Researcher: The target is a phage integrase SAM-like domain-containing protein from Gammaproteobacteria.

Target sequence: MTPLQLTEEYLFAHDLREASQKTYRAATRALMKHFGSTVTVQEITHRSVLEWRRKVLEQGLSKRSWNTYSSHLRTVWGYATEYELLTHSQINPFKKTGVTPPKRPSKTV

Starting minibinder sequence: MDEDELDELDEDYDEELRKFLKKMDRMAERFDEFADEVIEQNPDLDEDELEDVAEDIKDEMMLAMSKEDADFDEVLEKEMKKLLKRIEKLQ

Folding the sequences together gives this model.
Amino acid sequence: MTPLQLTEEYLFAHDLREASQKTYRAATRALMKHFGSTVTVQEITHRSVLEWRRKVLEQGLSKRSWNTYSSHLRTVWGYATEYELLTHSQINPFKKTGVTPPKRPSKTV
Amino acid sequence: MDEDELDELDEDYDEELRKFLKKMDRMAERFDEFADEVIEQNPDLDEDELEDVAEDIKDEMMLAMSKEDADFDEVLEKEMKKLLKRIEKLQ
Repeated sequence: MTPLQLTEEYLFAHDLREASQKTYRAATRALMKHFGSTVTVQEITHRSVLEWRRKVLEQGLSKRSWNTYSSHLRTVWGYATEYELLTHSQINPFKKTGVTPPKRPSKTV
Repeated sequence: MDEDELDELDEDYDEELRKFLKKMDRMAERFDEFADEVIEQNPDLDEDELEDVAEDIKDEMMLAMSKEDADFDEVLEKEMKKLLKRIEKLQ
């Protein structure tokens, strides 16, 4: 099962607004760009996700955008475990993969 | 700012998506500020465990806000209360 197949199963099973569906697909496309289009969901490890995080942040992705990607993918992997698309013994590779964004400067003036 | 970065990275985003993502980002920031205060006020509790609980609840918040007809302020308030209840169970 590829990450794209898993994400589409998730979106089919849930009634999310169209804007949210677009962001789940964007996060999945970004993941597959890094790991390759033939990667399986089982091949993705917590360590490999941390390496992906480092690369995209170095390339200029904002911490908030990364947090959105990792939260969406954490939700998709949690769905897969709950509905036995993955074994219960597999650890969600996206647990604790977020980053604390820097506080925004005073832009509210 | 994060909204502007999303627009630069995905040209399929329209104005409605941009407004939605900006609101989501603001709600996430408000929750993070609340969670940081709660963790700071409970130094006797395991910080790693509190961060895990806050992450789970934040994910629930983001999902609830992703559904049709979600009221963002109501969802934020509900999830903040849920964090406080979870903290009470850890004491």

All structures and outcomes here are computed, so they are plausible predictions that no measurement has confirmed.

The first step is D to L at position 10, where the binder's loop forms a salt bridge with target R29. What happens?

Modeller: The mutation is expected to reduce affinity. The binder can no longer be placed reliably, perhaps because leucine offers the arginine no opposite charge.

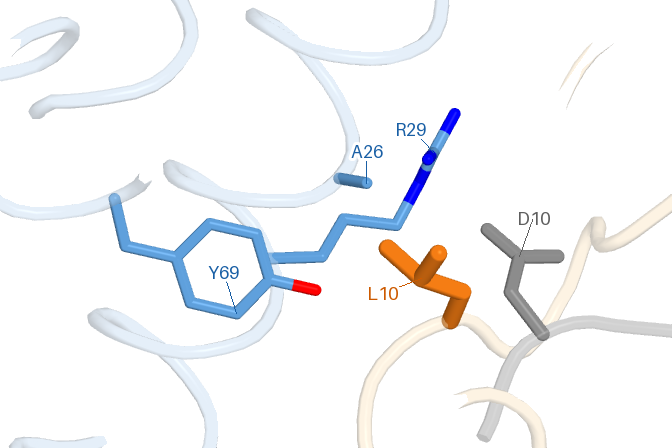
D to L at position 10 near target A26, R29 and Y69, with the old side chain gray, the new one orange and target residues blue. Here and below, any dashes link polar atoms that lie close in one sampled model; the text counts only contacts that most of the models share.

Researcher: Next come D to N at position 25, E to I at 29, E to L at 55 and D to Y at 59. Binder D25 and E29 pair with target R64, E55 with target R74 and K95, and D59 with target R74 and S71.

Modeller: Together they are predicted to be harmful, leaving the binding position uncertain. Removing four acids that face basic residues probably costs too much attraction, though no single mutation can be blamed.

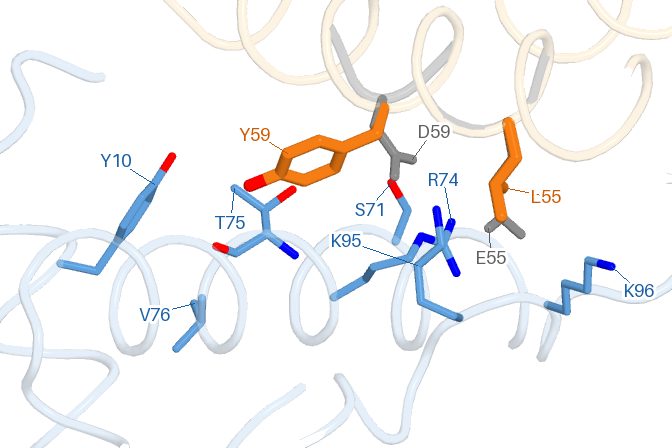
E to L at position 55 and D to Y at 59, overlaid on the earlier pose near target S71, R74 and K95.

Researcher: What about D to L at position 2, a loop residue with no stable target contact?

Modeller: That is predicted to be harmless. The binder shifts and L2 rests against target W52, but this hydrophobic contact brings no apparent gain. The starting design remains the running best.

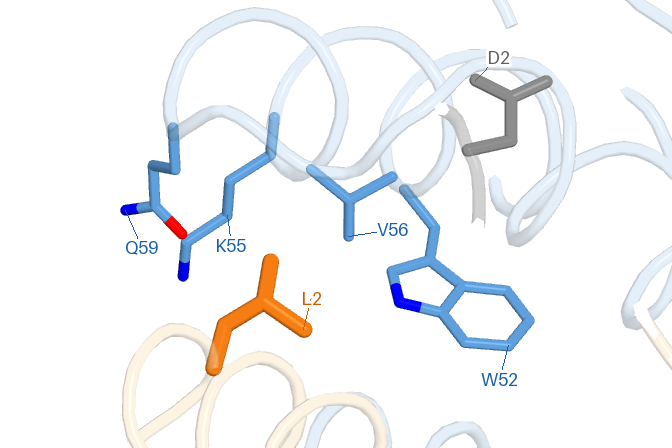
D to L at position 2 near target W52, K55, V56 and Q59, with the old binder overlaid on the new pose.

Researcher: And D to N at position 2, replacing the same unengaged aspartate?

Modeller: Affinity is expected to stay about the same, so it isn't kept. N2 finds no partner. As the pose moves, binder L63 meets target L16, while binder D52 stops nestling against target K96. Position 2 seems to matter little.

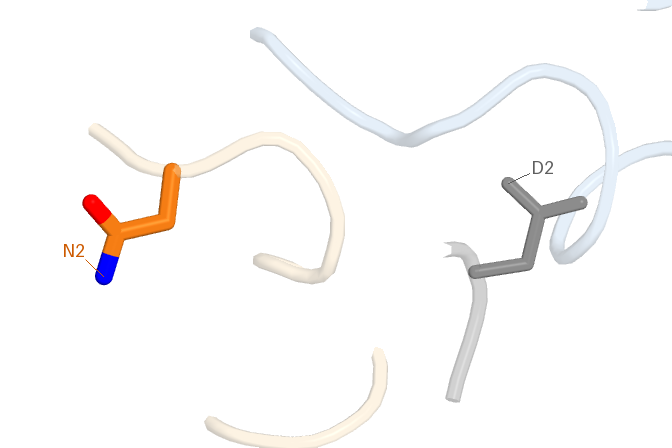
D to N at position 2, with the old binder overlaid on the new pose and no target residue nearby.

Researcher: Take L to F at position 9, D to Y at 25 and E to K at 68. Binder L9 has no lasting contact, D25 pairs with target R64, and E68 lies against target R17.

Modeller: This set is expected to enhance affinity and becomes the running best. Y25 leans on target R64, while K68 lies along target D15, L16 and R17, forming a salt bridge with D15. F9 has no stable partner here. The charge reversal plausibly suits that acidic neighbour, but the three effects can't be separated.

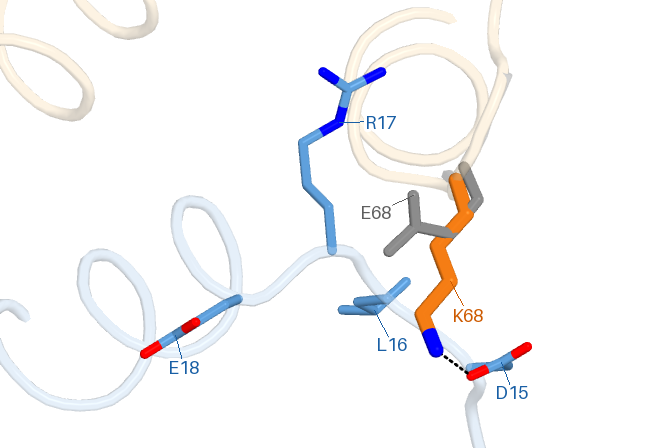
E to K at position 68 beside target D15, L16 and R17.

Researcher: How does E to D at position 29 fare? That glutamate, in the binder's first helix, pairs with target R64.

Modeller: It is predicted to be helpful, and D29 joins the running best. The salt bridge survives and the pose shifts. A shorter acid may let the partners settle more comfortably, though the contacts alone don't explain the gain.

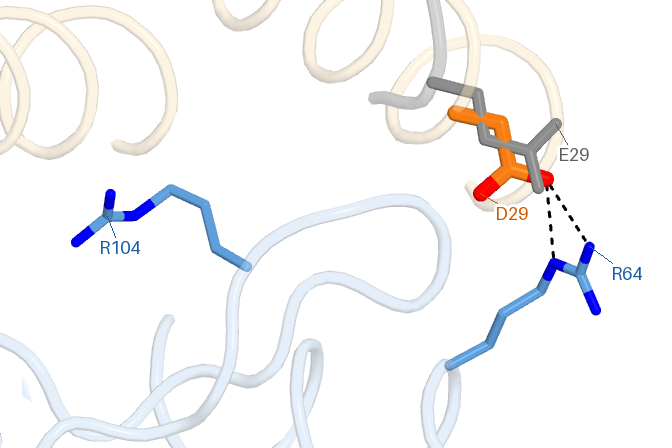
E to D at position 29 near target R64 and R104.

Researcher: Further along that helix is D to F at position 32. The aspartate has no consistent target contact.

Modeller: Expect a large drop in predicted affinity, with no dependable placement of the binder. No lost contact accounts for it. The bulky ring may be hard to accommodate, or the negative charge may help from a distance.

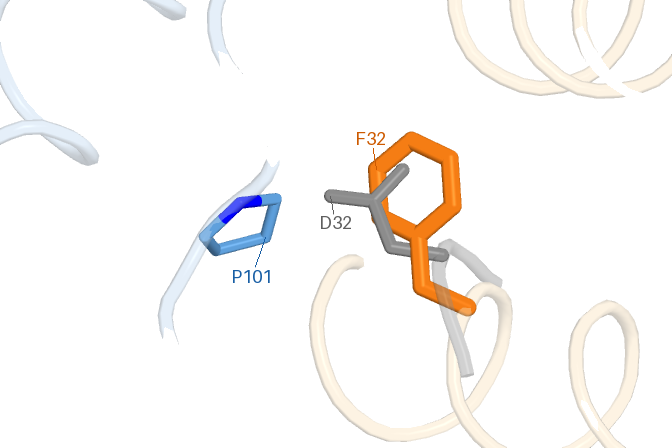
D to F at position 32 near target P101.

Researcher: Now M to E at position 1, D to Q at 48 and E to M at 55. Binder M1 is unengaged and D48 grazes target K96. E55 pairs with target R74 and K95 and hydrogen-bonds to the target's K96 backbone.

Modeller: The combination is predicted to be very harmful. None of the new residues holds a contact, and the pose moves, bringing binder L63 against target T75. Losing the polar network of E55 is the likeliest cause.

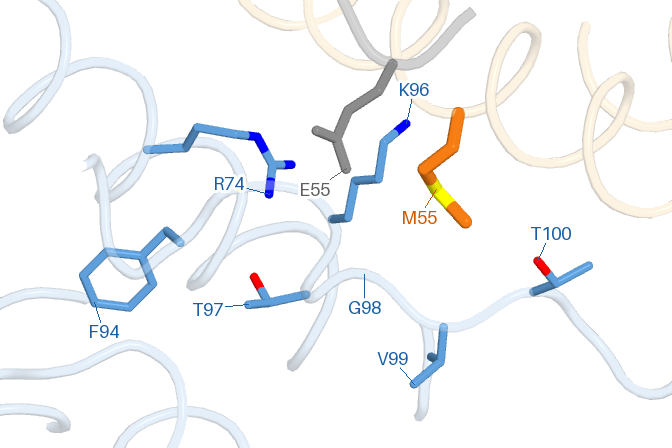
E to M at position 55 near target R74, K96 and T100.

Researcher: What of L to F at position 21, where the binder's first helix rests on target T23?

Modeller: Affinity is expected to fall. F21 still meets target T23 but gains no other partner, which suggests that leucine fits this spot better than a rigid ring does.

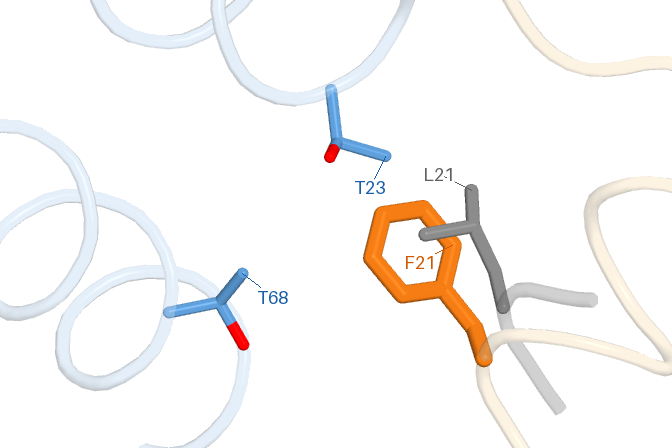
L to F at position 21 near target T23 and T68.

Researcher: Consider D to E at position 12, L to Y at 17, D to N at 56 and D to I at 59. Binder D12 brushes target K22, and L17 contacts target A19 and K22. D56 pairs with target K95, and D59 with target R74 and S71.

Modeller: These are expected to reduce affinity sharply, and no trustworthy pose emerges. Stripping two acids from the binder's second helix may be responsible, although the other mutations could contribute.

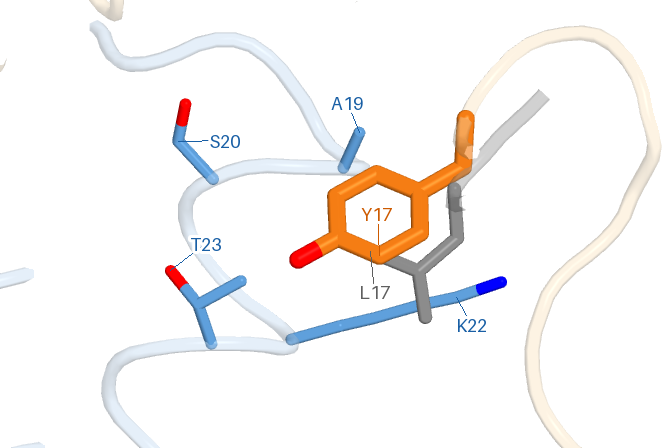
L to Y at position 17 near target A19, S20, K22 and T23.

Researcher: Suppose L to Y at position 17 comes with E to D at 40 and E to D at 47. Only the leucine has steady contacts, with target A19 and K22.

Modeller: That is predicted to be harmless, leaving the running best unchanged. Y17 now lies against target K22 and T23, and neither aspartate engages. Since tyrosine is tolerated here, the previous loss more likely comes from its companions.

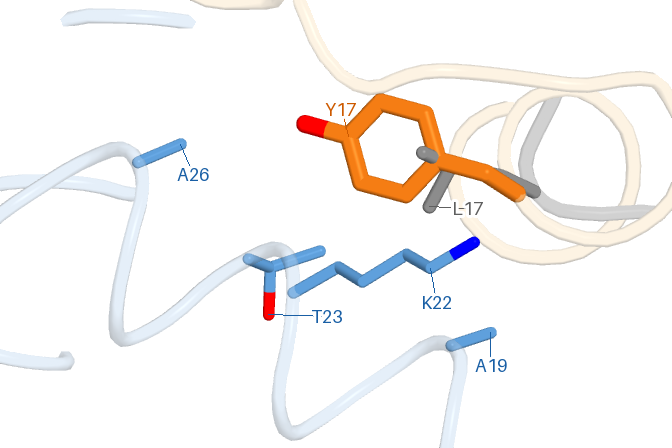
L to Y at position 17 near target A19, K22, T23 and A26.

Researcher: And E to K at position 40, reversing a binder charge that has no regular partner?

Modeller: No real change in affinity is expected, and it isn't adopted. K40 also stays clear of the target, probably explaining why either charge is acceptable.

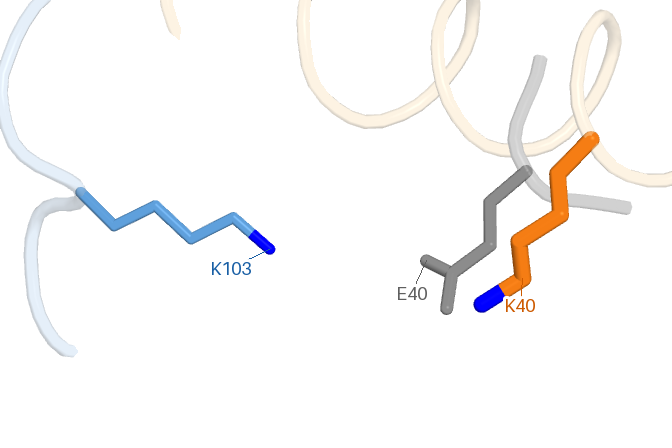
E to K at position 40 near target K103.

Researcher: Next are E to P at position 8, L to T at 17, A to R at 28 and M to V at 62. Binder E8 skims target L61, L17 contacts target A19 and K22, A28 is unengaged, and M62 brushes target T68 and S71.

Modeller: They are expected to enhance affinity greatly, and all four enter the running best. T17 keeps target A19, R28 reaches target N67, and V62 lightly meets target S71 and H72. The pose shifts: binder Y25 loses a hydrogen bond to target S65, but binder E11 gains target A26 and a salt bridge with R29, and binder Y13 gains target T23. P8 has no contact itself, yet might stiffen the loop helpfully. The credit belongs to the set.

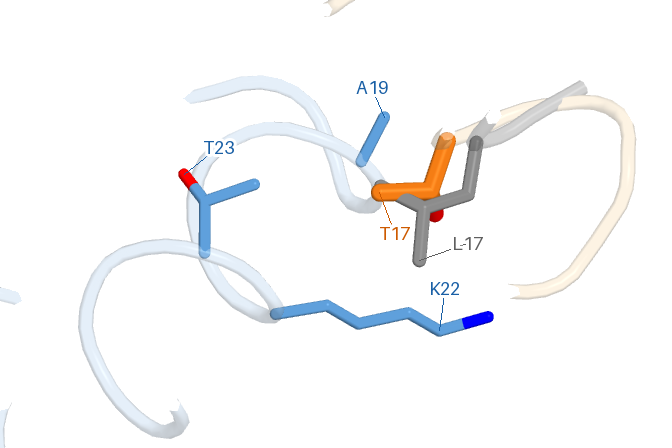
L to T at position 17 near target A19, K22 and T23.

Researcher: What about K to Q at position 58, a second-helix residue without a stable target contact?

Modeller: The prediction is that it's harmless. Q58 is equally unengaged, so the charge seems dispensable. The running best keeps K58.

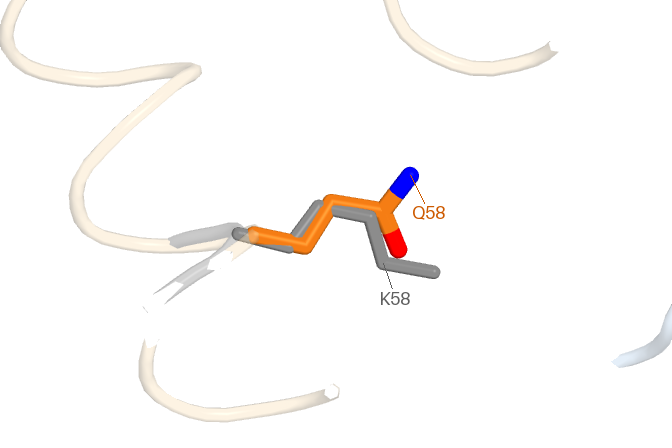
K to Q at position 58, with no target residue nearby.

Researcher: Combine K to Q at position 58 with D to M at 10 and E to A at 40. Of these, only binder D10 engages, now sitting against target L61, S65 and Y69 and hydrogen-bonding to the latter two.

Modeller: This step is predicted to be harmful. M10 holds none of those contacts, and binder E11 loses target A26 and R29, although binder Y25 regains target S65. Given the tolerance at positions 40 and 58, the likely cause is that methionine can't replace the aspartate's hydrogen bonds.

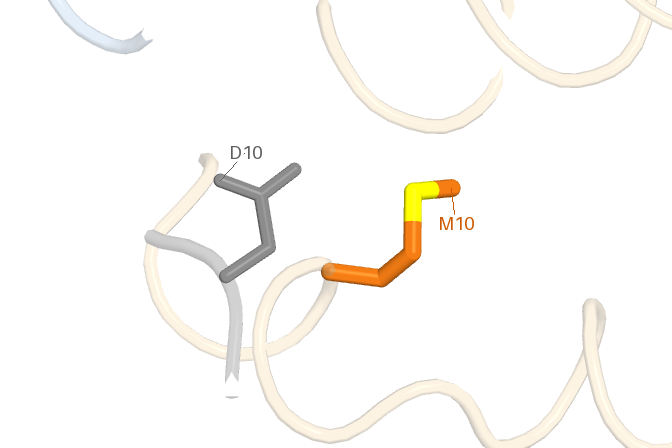
D to M at position 10, with the old binder overlaid on the new pose and no target residue nearby.

Researcher: Then F to L at position 9, K to M at 68, D to K at 69 and F to H at 72? Binder F9 now covers target Q59, G60 and L61, and K68 spans target D15 to R17. D69 and F72 just graze target R17.

Modeller: Weaker binding is predicted. L9 loses its hold, and M68 has only a backbone hydrogen bond to target R17, which K69 and H72 still graze. The missing ring and the lost salt bridge with target D15 could both matter.

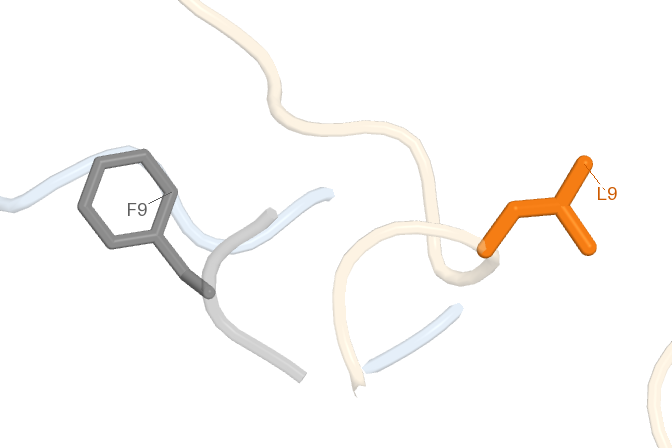
F to L at position 9, with the old binder overlaid on the new pose and no target residue nearby.

Researcher: Another set is F to I at position 9, L to N at 21, Y to R at 25 and D to N at 59. Those binder residues meet, respectively, target Q59 to L61, T23, R64, and S71 plus R74.

Modeller: It is expected to reduce affinity substantially. I9 moves to target L61 and Y69, N21 hardly reaches target T23, and R25 puts a positive charge against target R64. N59 keeps the hydrogen bond to target S71 but loses the salt bridge with R74, which binder D56 takes up. Binder E11 also loses its partners. Poorer packing and charge matching probably add up.

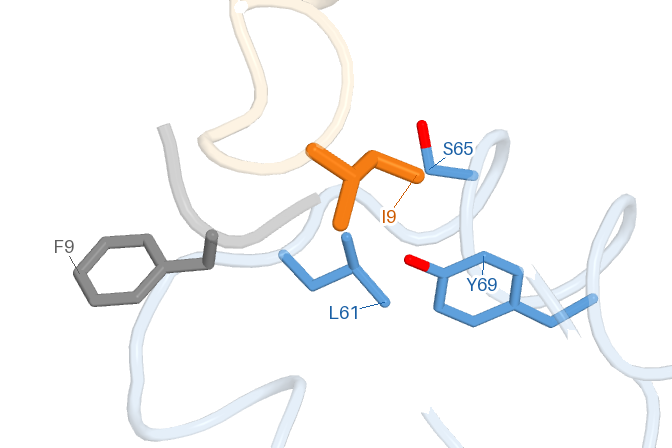
F to I at position 9 near target L61, S65 and Y69, with the old binder overlaid on the new pose.

Researcher: How about D to Q at position 7, Y to F at 13, D to Q at 48 and A to Y at 70? Binder D7 hydrogen-bonds to target S62 and S65, and Y13 rests on target T23 and A26. D48 and A70 skim target K96 and R17, respectively.

Modeller: These are predicted to be harmful. Q7 only brushes the serines, F13 retains just target A26, and Q48 and Y70 are unengaged. Binder F20 and K67 also let go of target R17. The lost hydrogen bonds of D7 are one plausible cause.

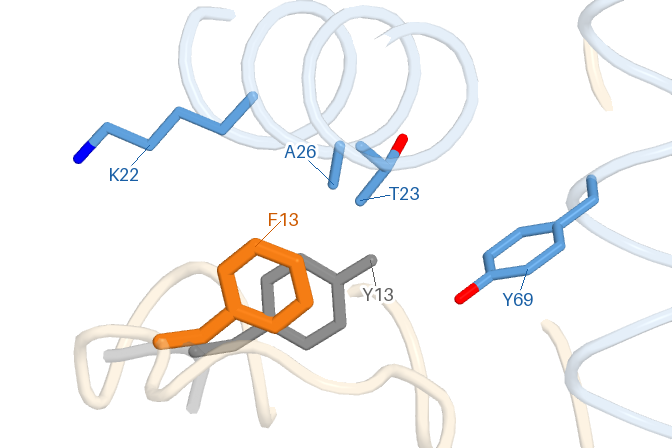
Y to F at position 13 near target K22, T23, A26 and Y69.

Researcher: Take F to L at position 20, E to I at 55, V to T at 62 and K to R at 68. Binder F20 contacts target R17, A19 and S20, and E55 holds target R74 and the K96 backbone. V62 grazes target S71 and H72, while K68 spans target D15 to R17.

Modeller: A steep loss of affinity is expected. L20 keeps the same partners, T62 meets target S71, and R68 still pairs with target D15. But I55 merely brushes target T100, and binder S66 trades its side-chain hydrogen bond to target S20 for a backbone one. Losing E55 is again the leading suspect, though it is never changed alone.

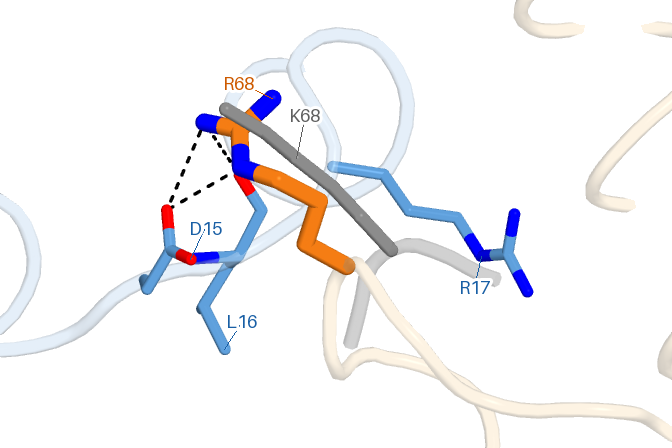
K to R at position 68 beside target D15, L16 and R17.

Researcher: Which design comes out best overall, and what does this target want?

Modeller: It is the one from step 13, carrying P8, F9, T17, Y25, R28, D29, V62 and K68. It has a confidently modelled interface and is predicted to bind far better than the start.

Its sequence is: MDEDELDPFDEDYDEETRKFLKKMYRMRDRFDEFADEVIEQNPDLDEDELEDVAEDIKDEMVLAMSKKDADFDEVLEKEMKKLLKRIEKLQ

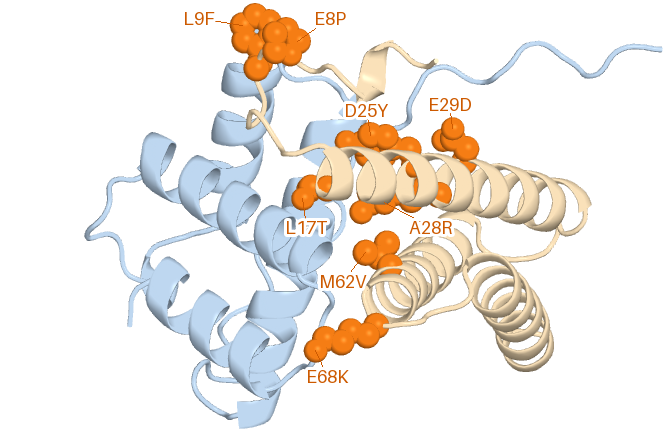
The final complex, with the target pale blue, the binder pale orange and side chains that differ from the start as orange spheres.

Modeller: The predictions favor acids facing the target's basic residues: binder E11 at R29, D14 at K22, D29 at R64 and R104, D52 at K96, and E55 and D59 at R74. Target D15 instead suits a positive partner, binder K68.

In the binder's opening loop, they favor the short hydrogen-bonding acids D7 and D10 against target S62, S65 and Y69, with aromatic F9 and Y13 alongside. On the first helix, F20 and L21 supply hydrophobic contact around target A19 and T23, and Y25 lies against target R64. The binder's backbone at positions 65 to 67 hydrogen-bonds to target R17.

They disfavor hydrophobic replacements for D10 and phenylalanine at 21 or 32, and every set that removes E55 or D59 fares worse. Binder positions 2, 40 and 58 appear tolerant but offer no predicted gain.